# A nanobody against a cytoplasmic protein from Deinococcus

The surface that the nanobody covered on its target, a cytoplasmic protein from Deinococcus, consisted mostly of loops, bordered by helices. CDR2 lay against a cysteine-bearing loop, while CDR3 reached across an aspartate to a group of aromatic side chains. All structures and binding effects here were computed predictions, and experiments might show otherwise.

Target sequence: MPEGTVTREEAIWQFCGFHRHLLKRSAQCGCFYCLRLFSPSEIEAWTDHEQTALCPHCCIDAVLPDVPLYVLDAELLRAMHEAFF

Starting nanobody: QVQLVESGGGVVQPGRSLRLSCAASGFISSNSPNGWYRQAPGKQRELVASIYLSATMTNYADSVKGRFTISRDNSKNTMYLQMNSLKPEDTAVYYCATYRRRYLGFEFYWGQGTQVTVSS

A model of the two together, with the target as the first chain:
């Protein structure tokens, strides 16, 4: 039986939107569609009234900032990709 | 219901050009980017090009950069892929896709695909 109502990936999902303020504090970010890690300075376009980043490599708004809740690395991006794509 | 219909595929010689079209009907696409994907026999589907509707942002796979151009005609709700200098390795079924951002996750919509074959 499932043990909870919210998975770890579902909790992390909340950080891929309305996150401009978090990206301003991040040294690194990553897209869990195309699986690339990159600097927030590479972000060229925003949606949701300029609050949600679009990935500069694939245009999908699946960008995660670097926050203490998780370790932003390739393994996390793959797990998030499998959960949502 | 969202329906995406690709057209413009065919058989061409290396070095020639093709223009693919993707017409969308029904469900209004979100402000999310649209994309072209392709799948060659025995390979996984890969992103070829993407475009963001209102920000004129485009991205391309390294293998097609400089040769392919994605564009959109908002008045016709149609997305295009101009494919120049075609190579045999571009042979694949080409799909267009769009998605809606949901409260939790993304909901993708795919066309049925159009075949592009590049051979002498």
């Amino acid at each position: 039986m499932p043990e909870g109502t919210v998975t770890r990936e579902e909790a992390i999902w909340q950080f891929c939107g309305f996150h401009r303020h978090l990206l301003k504090r991040s040294a690194q970010c990553g897209c869990f569609y195309c699986l690339r890690l990159f600097s927030p300075s590479e972000i060229e376009a925003w949606t949701d009234h300029e609050q949600t980043a679009l990935c500069p490599h694939c245009c999908i708004d699946a960008v995660l900032p670097d926050v203490p809740l998780y370790v932003l690395d390739a393994e996390l991006l793959r797990a998030m990709h499998e959960a949502f794509f | 219901q969202v329906q995406l219909v690709e057209s413009g595929g065919g058989v061409v010689q290396p070095g020639r050009s093709l223009r693919l079209s993707c017409a969308a009907s029904g469900f209004i696409s979100s402000n999310s980017p649209n994309g072209w994907y392709r799948q060659a026999p025995g390979k996984q589907r890969e992103l070829v090009a993407s475009i963001y509707l209102s920000a004129t942002m485009t991205n391309y796979a390294d293998s097609v950069k400089g040769r392919f151009t994605i564009s959109r005609d908002n008045s016709k709700n149609t997305m295009y892929l101009q494919m120049n200098s075609l190579k045999p390795e571009d042979t694949a079924v080409y799909y267009c896709a769009t998605y809606r951002r949901r409260y939790l996750g993304f909901e993708f919509y795919w066309g049925q695909g159009t075949q592009v074959t590049v051979s002498s």

Residues are numbered sequentially along each chain, not by an antibody scheme. Each trial was made on, and compared with, the working design, the best one up to that point.

## CDR2 and CDR3 on the target's loops and helices

After Y52M, in CDR2, the predicted affinity was lower. Tyr52 had hydrogen-bonded to target Thr47 and rested against target Leu54. Methionine, lacking the hydroxyl, kept only the packing, and binder Ser50 and Asn59 lost contacts with target Cys58. The tyrosine, which may have steadied the loop, was retained.

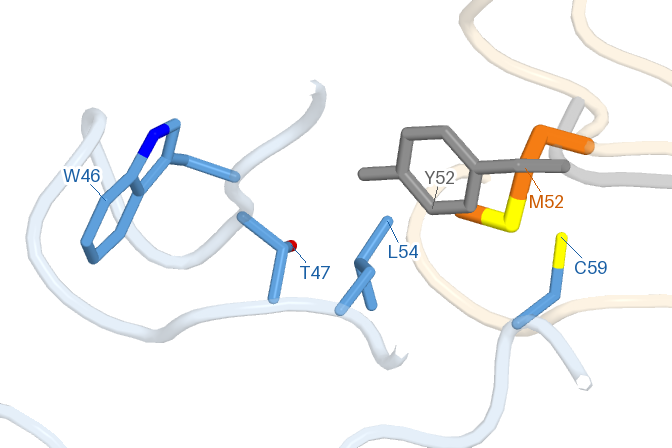
Y52M near target Thr47 and Leu54, with the old side chain gray, the new one orange and target residues blue. Here and below, any dashes link polar atoms that lie close in one sampled model; only those that persist from model to model count as bonds in the text.

Y103N, in CDR3, was predicted to leave the nanobody binding about as tightly. Tyrosine had only grazed target Trp13, and asparagine grazed Trp13 and Gln14, suggesting that neither side chain contributed much. The change was not kept.

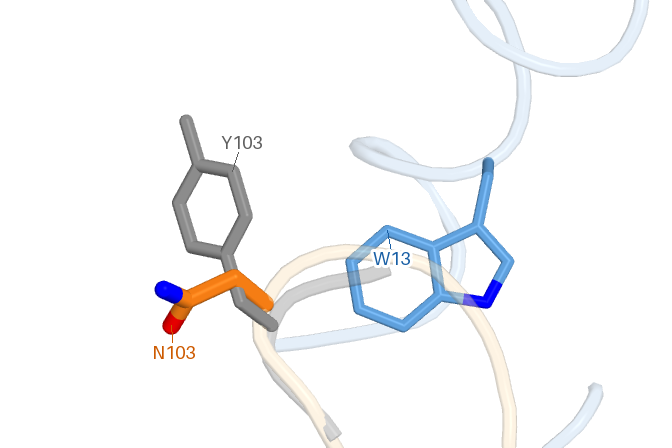
Y103N beside target Trp13.

In the CDR3 double mutant R101W and G105Q, modelled binding was greatly diminished. Arg101 had formed a salt bridge with target Asp61, hydrogen-bonded to the target backbone at Cys16 and Asp61, and lain against Trp13 and Cys16. Gly105 had merely brushed the surface. The variant could not be placed reliably and was dropped. Loss of the charge pair was a plausible cause, although the changes were not separated.

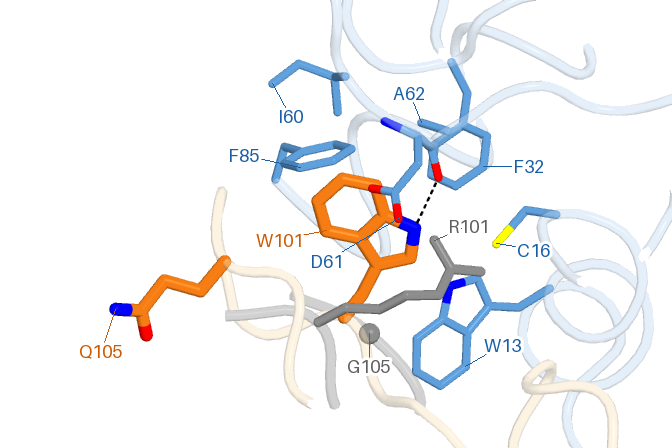
R101W and G105Q with target Trp13, Cys16, Asp61 and Phe85.

The S50N variant formed a tighter predicted complex than the working design, and replaced it. Like serine, the new CDR2 asparagine hydrogen-bonded to the backbone of target Cys58 and packed against target Cys59. Its longer side chain may have reached more comfortably, but the contacts themselves did not explain the gain.

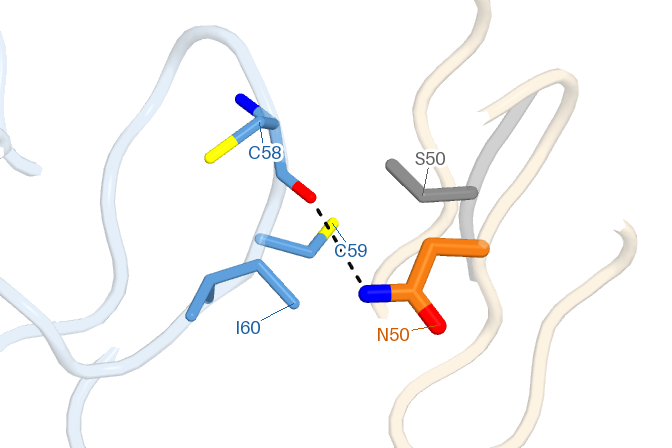
S50N beside target Cys58, Cys59 and Ile60.

T58N with G105T was a large loss for computed binding and was discarded. In CDR2, binder position 58 gave up a faint contact with target Cys59, while Thr105, like glycine, skimmed target Trp13 and Phe84. Clearer losses lay elsewhere: binder Asn59 stopped packing against target Cys58 and Cys59, and Arg101 lost its hydrogen bond to the target's Asp61 backbone. Either change could have shifted the loops.

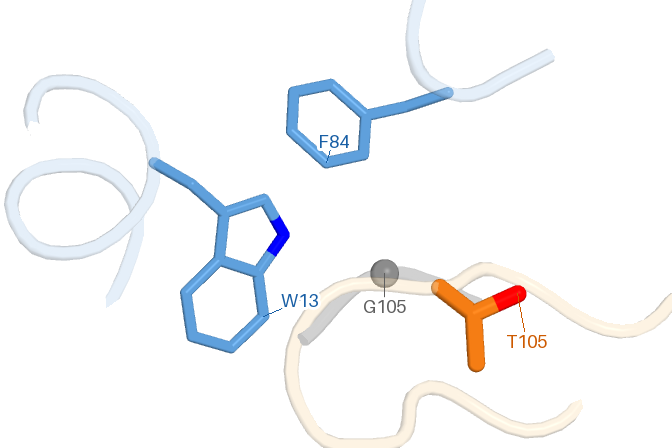
G105T near target Trp13 and Phe84.

After N50S and M57P together, the predicted affinity was much lower, and neither was kept. The restored serine still met target Cys59 but made no hydrogen bond to Cys58. Met57, in CDR2, had spread over target Ala45, Leu54, Pro56 and Cys59, whereas proline found no lasting contact. Proline may also have distorted the backbone, but its effect was confounded with undoing the earlier gain.

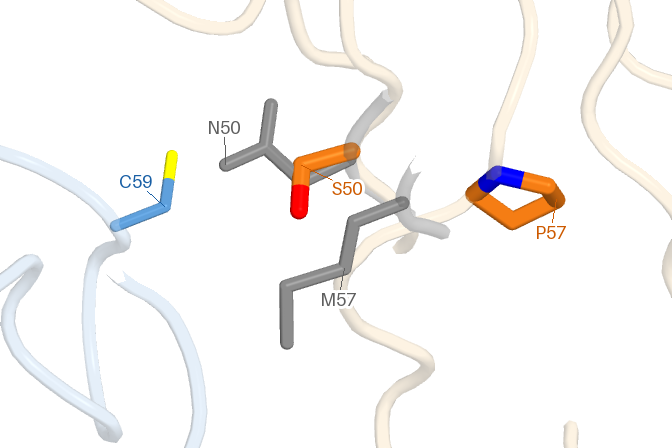
M57P and N50S near target Cys59, with the old binder laid onto the new pose.

## The target loop from Leu54 to Asp61

Y99E, in CDR3, was expected to leave the nanobody binding far less tightly. Tyr99 had packed against target Ile60 and Asp61 and hydrogen-bonded to both the backbone and side chain of that aspartate. No dependable arrangement emerged for the variant. Glutamate removed the ring and presumably brought like charges together, and the tyrosine stayed.

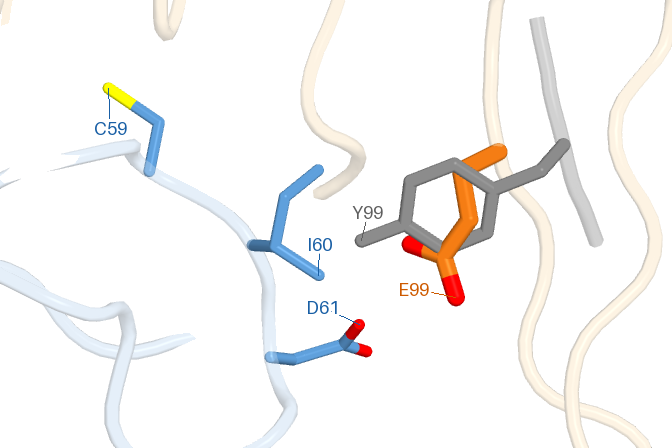
Y99E with target Cys59, Ile60 and Asp61.

In the CDR2 mutant carrying A55G and M57L, computed binding was sharply diminished. Gly55 lost alanine's slight touch on target Ala45, and Leu57 kept methionine's partners except target Pro56. These modest differences hardly accounted for so large a drop, though glycine may have loosened the loop. The pair was set aside.

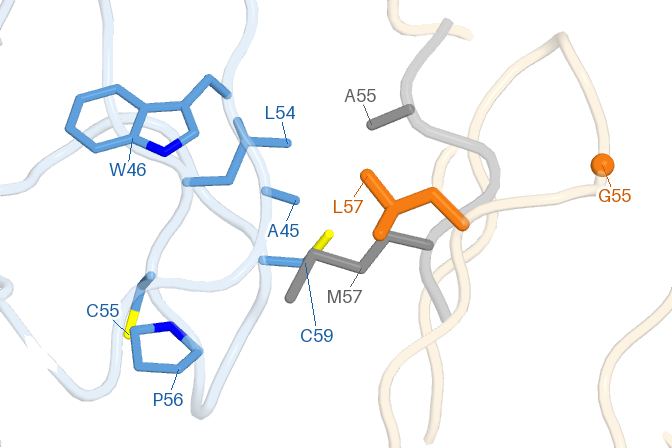
M57L and A55G near target Ala45, Leu54, Pro56 and Cys59.

The modelled complex with the M57Y variant was much weaker than that of the working design, which stood. Tyrosine reached target Ala45 and Cys59 but not Leu54 or Pro56, and binder Asn59 came away from target Cys59. A bulky, rigid ring apparently fitted this site poorly.

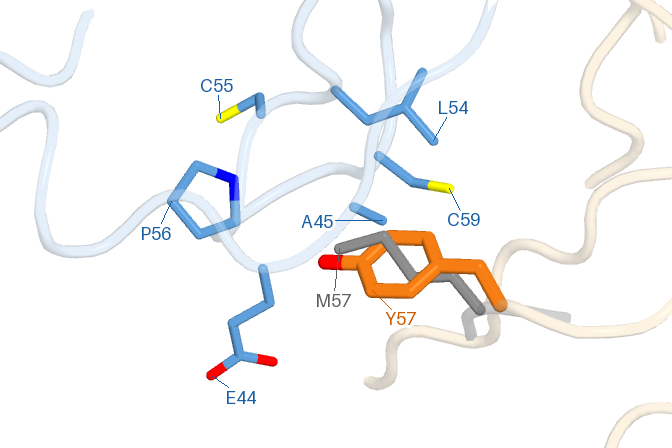
M57Y among target Ala45, Leu54, Pro56 and Cys59.

G105W was a large loss for predicted binding. Despite its size, tryptophan only skimmed target Trp13 and Phe84. Binder Tyr103 and Phe108 gained packing against target Trp13 and Tyr33, but in CDR2, Tyr52, Met57 and Asn59 lost packing against target Thr47, Pro56 and Cys58, respectively. Glycine, which was retained, may have allowed a CDR3 shape that let both loops settle.

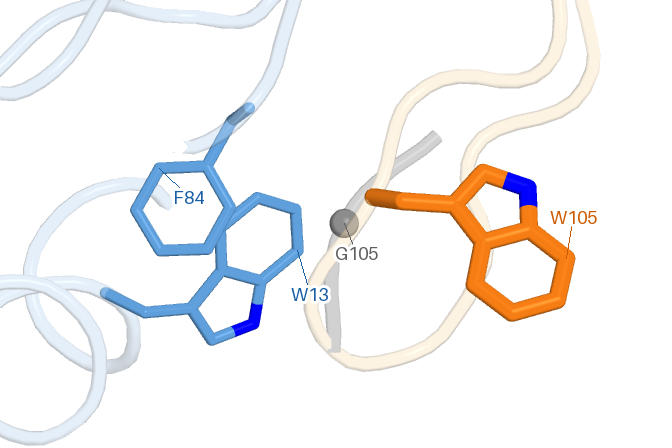
G105W beside target Trp13 and Phe84.

After N59S, in CDR2, the computed affinity was higher. Asparagine had lain against target His57, Cys58 and Cys59. Serine packed only against Cys58 but also hydrogen-bonded to its backbone, so a well-placed hydroxyl seemed worth more than broader contact. Ser59 joined Asn50 in the working design.

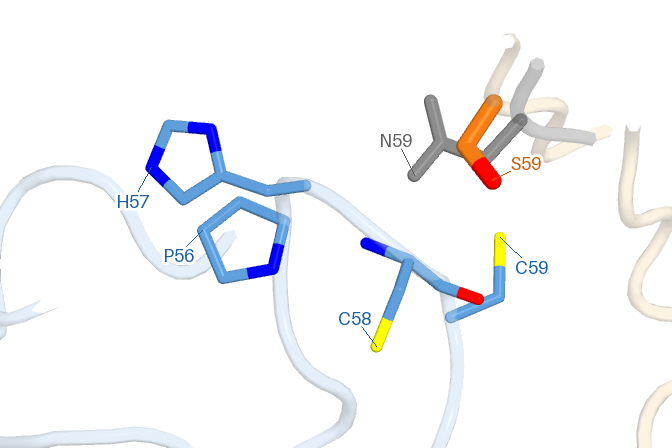
N59S beside target Pro56, His57, Cys58 and Cys59.

## The aromatic patch and the interface rim

A55G with F108L was predicted to leave the nanobody binding far less tightly. Ala55 had brushed target Ala45, and Phe108, in CDR3, had rested against target Phe85. The variant's position was too uncertain for its contacts to be read, and it was dropped. A looser CDR2, the loss of aromatic pairing, or both could have been responsible.

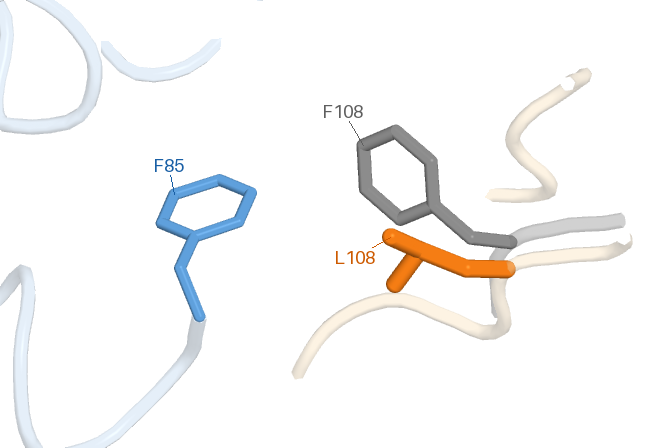
F108L beside target Phe85.

In mutant F108I, modelled binding was diminished. Isoleucine still met target Phe85, and binder Pro33, Tyr52 and Tyr99 gained packing, but Tyr99 lost its hydrogen bonds to target Asp61. The phenylalanine, which stayed, may have helped to hold that tyrosine in place.

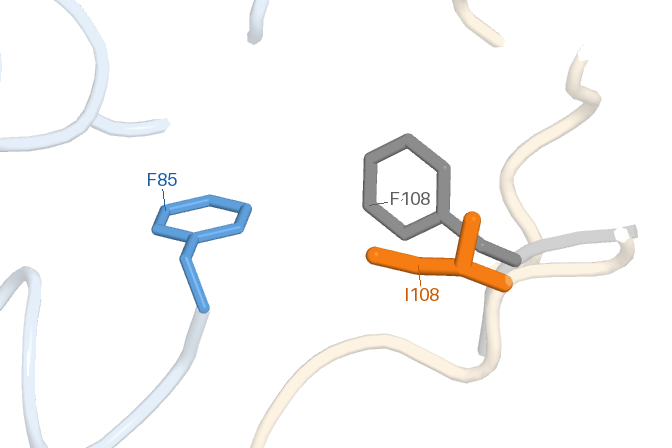
F108I beside target Phe85.

The predicted complex with the Y103V variant was about as tight as that of the working design, which was left unchanged. Binder position 103 now hydrogen-bonded to target Trp13 through its backbone, and valine did so just as tyrosine had. This fitted the earlier tolerance of asparagine.

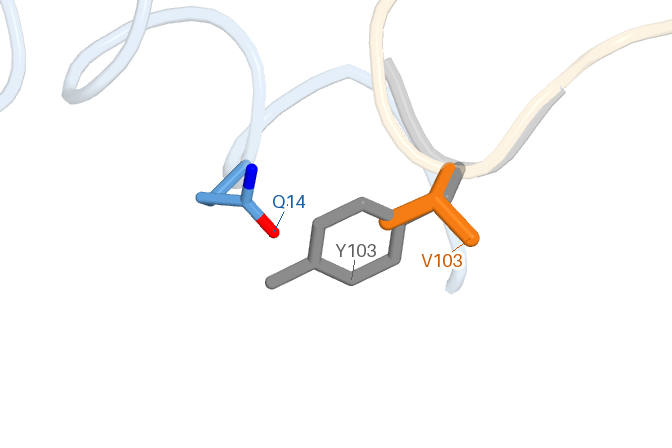
Y103V near target Gln14.

Y52S with R102S was a large loss for computed binding and was not carried forward. Ser52 lost the hydrogen bond to target Thr47 and scarcely reached Leu54, while CDR3 position 102 grazed target Trp13 with either residue. In the framework, Leu47 parted from target Cys58 and Asp62 lost a salt bridge to target Arg36. Binder Leu104 also left target Glu10. The contacts pointed toward the missing tyrosine, without excluding a role for Arg102.

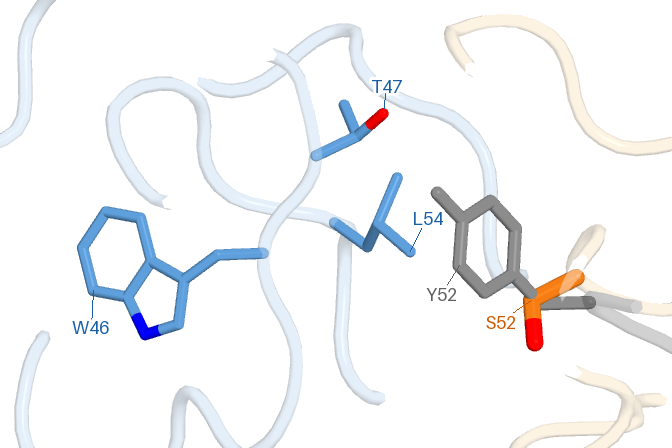
Y52S with target Trp46, Thr47 and Leu54.

After S59N and F106Y, the predicted affinity was about the same. Asn59 regained its broader packing and hydrogen-bonded to the target backbone at Pro56 instead of Cys58. In CDR3, Phe106 had nestled among target Trp13, Phe32, Asp61, Ala62 and Phe85. Tyrosine packed against target Phe32, Phe84 and Phe85 and bonded to the Asp61 backbone. Binder Asn31 and Tyr52 also gained contacts with target Thr47. F106Y may have offset the reversion, but it was not tested alone, and neither change was kept.

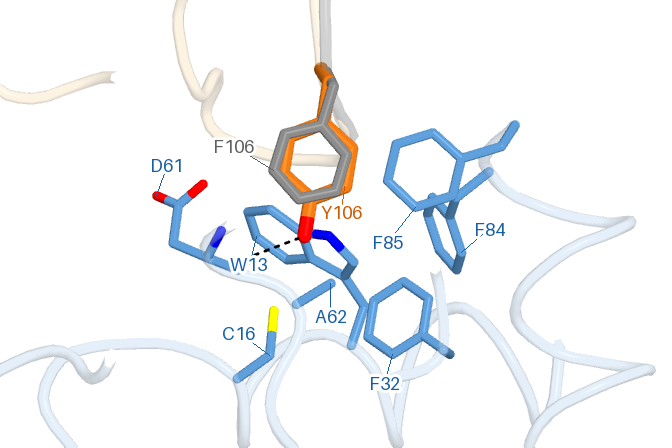
F106Y among target Trp13, Phe32, Asp61, Phe84 and Phe85.

M57V with L104I was expected to leave the nanobody binding more tightly, and both entered the working design. Val57 packed against target Ala45 in place of Leu54, Pro56 and Cys59. Ile104, in CDR3, kept target Glu10 and Phe84 but released Trp13. Meanwhile, target Thr47 gained packing from binder Tyr52 and a hydrogen bond with the backbone of Asn31 in CDR1. The β-branched side chains may have improved the overall seating, though neither could be credited alone.

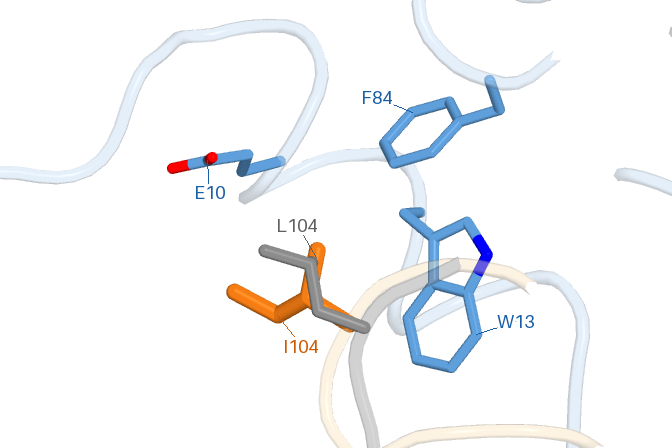
L104I near target Glu10, Trp13 and Phe84.

In mutant Y99F, computed binding was diminished. Phenylalanine packed against target Ile60 and Phe85 but, lacking the hydroxyl, made no hydrogen bonds to Asp61. Packing around target Cys59 was rearranged, and binder Asn31 lost its bond to target Thr47. A ring alone appeared insufficient, and tyrosine was retained.

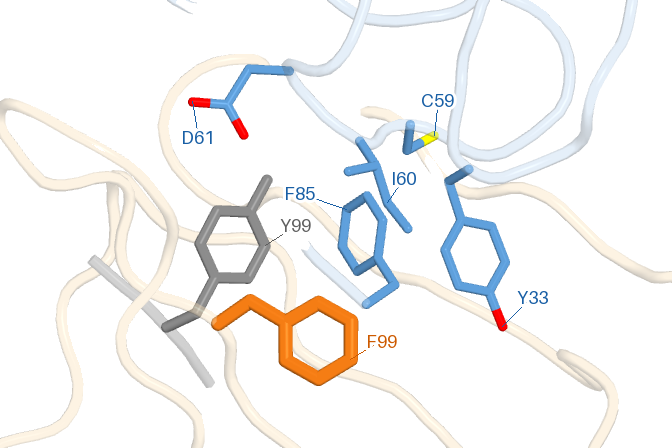
Y99F with target Cys59, Ile60, Asp61 and Phe85.

## The interface as a whole

The best design combined S50N, M57V, N59S and L104I. It was predicted to bind far better than the starting nanobody, with a confidently modelled interface.

Final nanobody: QVQLVESGGGVVQPGRSLRLSCAASGFISSNSPNGWYRQAPGKQRELVANIYLSATVTSYADSVKGRFTISRDNSKNTMYLQMNSLKPEDTAVYYCATYRRRYIGFEFYWGQGTQVTVSS

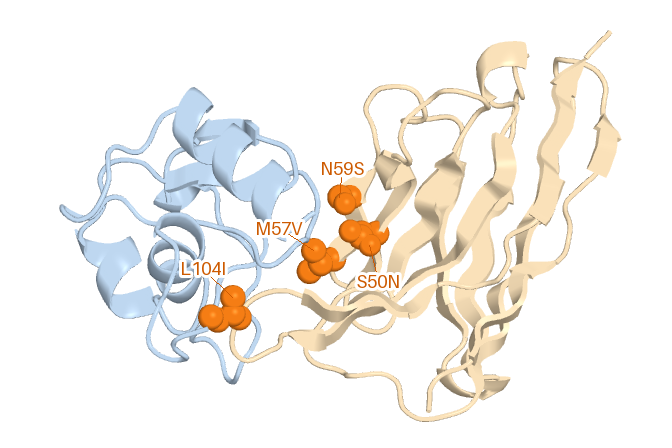
The final complex, with the target pale blue, the binder pale orange and the side chains that differ from the start as orange spheres.

The predictions favored a binder that met target Asp61 with a hydroxyl-bearing ring at position 99 and a positively charged arginine at 101. Beside these, the binder's hydrophobic Ile104, Phe106 and Phe108 covered the target's aromatic patch. In CDR2, they favored the small polar Asn50 and Ser59, both bonded to the backbone of target Cys58, and Tyr52 spanning target Thr47 and Leu54. A compact valine suited binder position 57, at least alongside Ile104, while position 103 accepted quite different side chains.

The predictions disfavored an acid or a ring without its hydroxyl at binder position 99, methionine at 52, tyrosine at 57 and isoleucine at 108. Every variant that replaced Gly105 or put glycine at 55 also fared much worse, although among those changes only G105W was tested alone.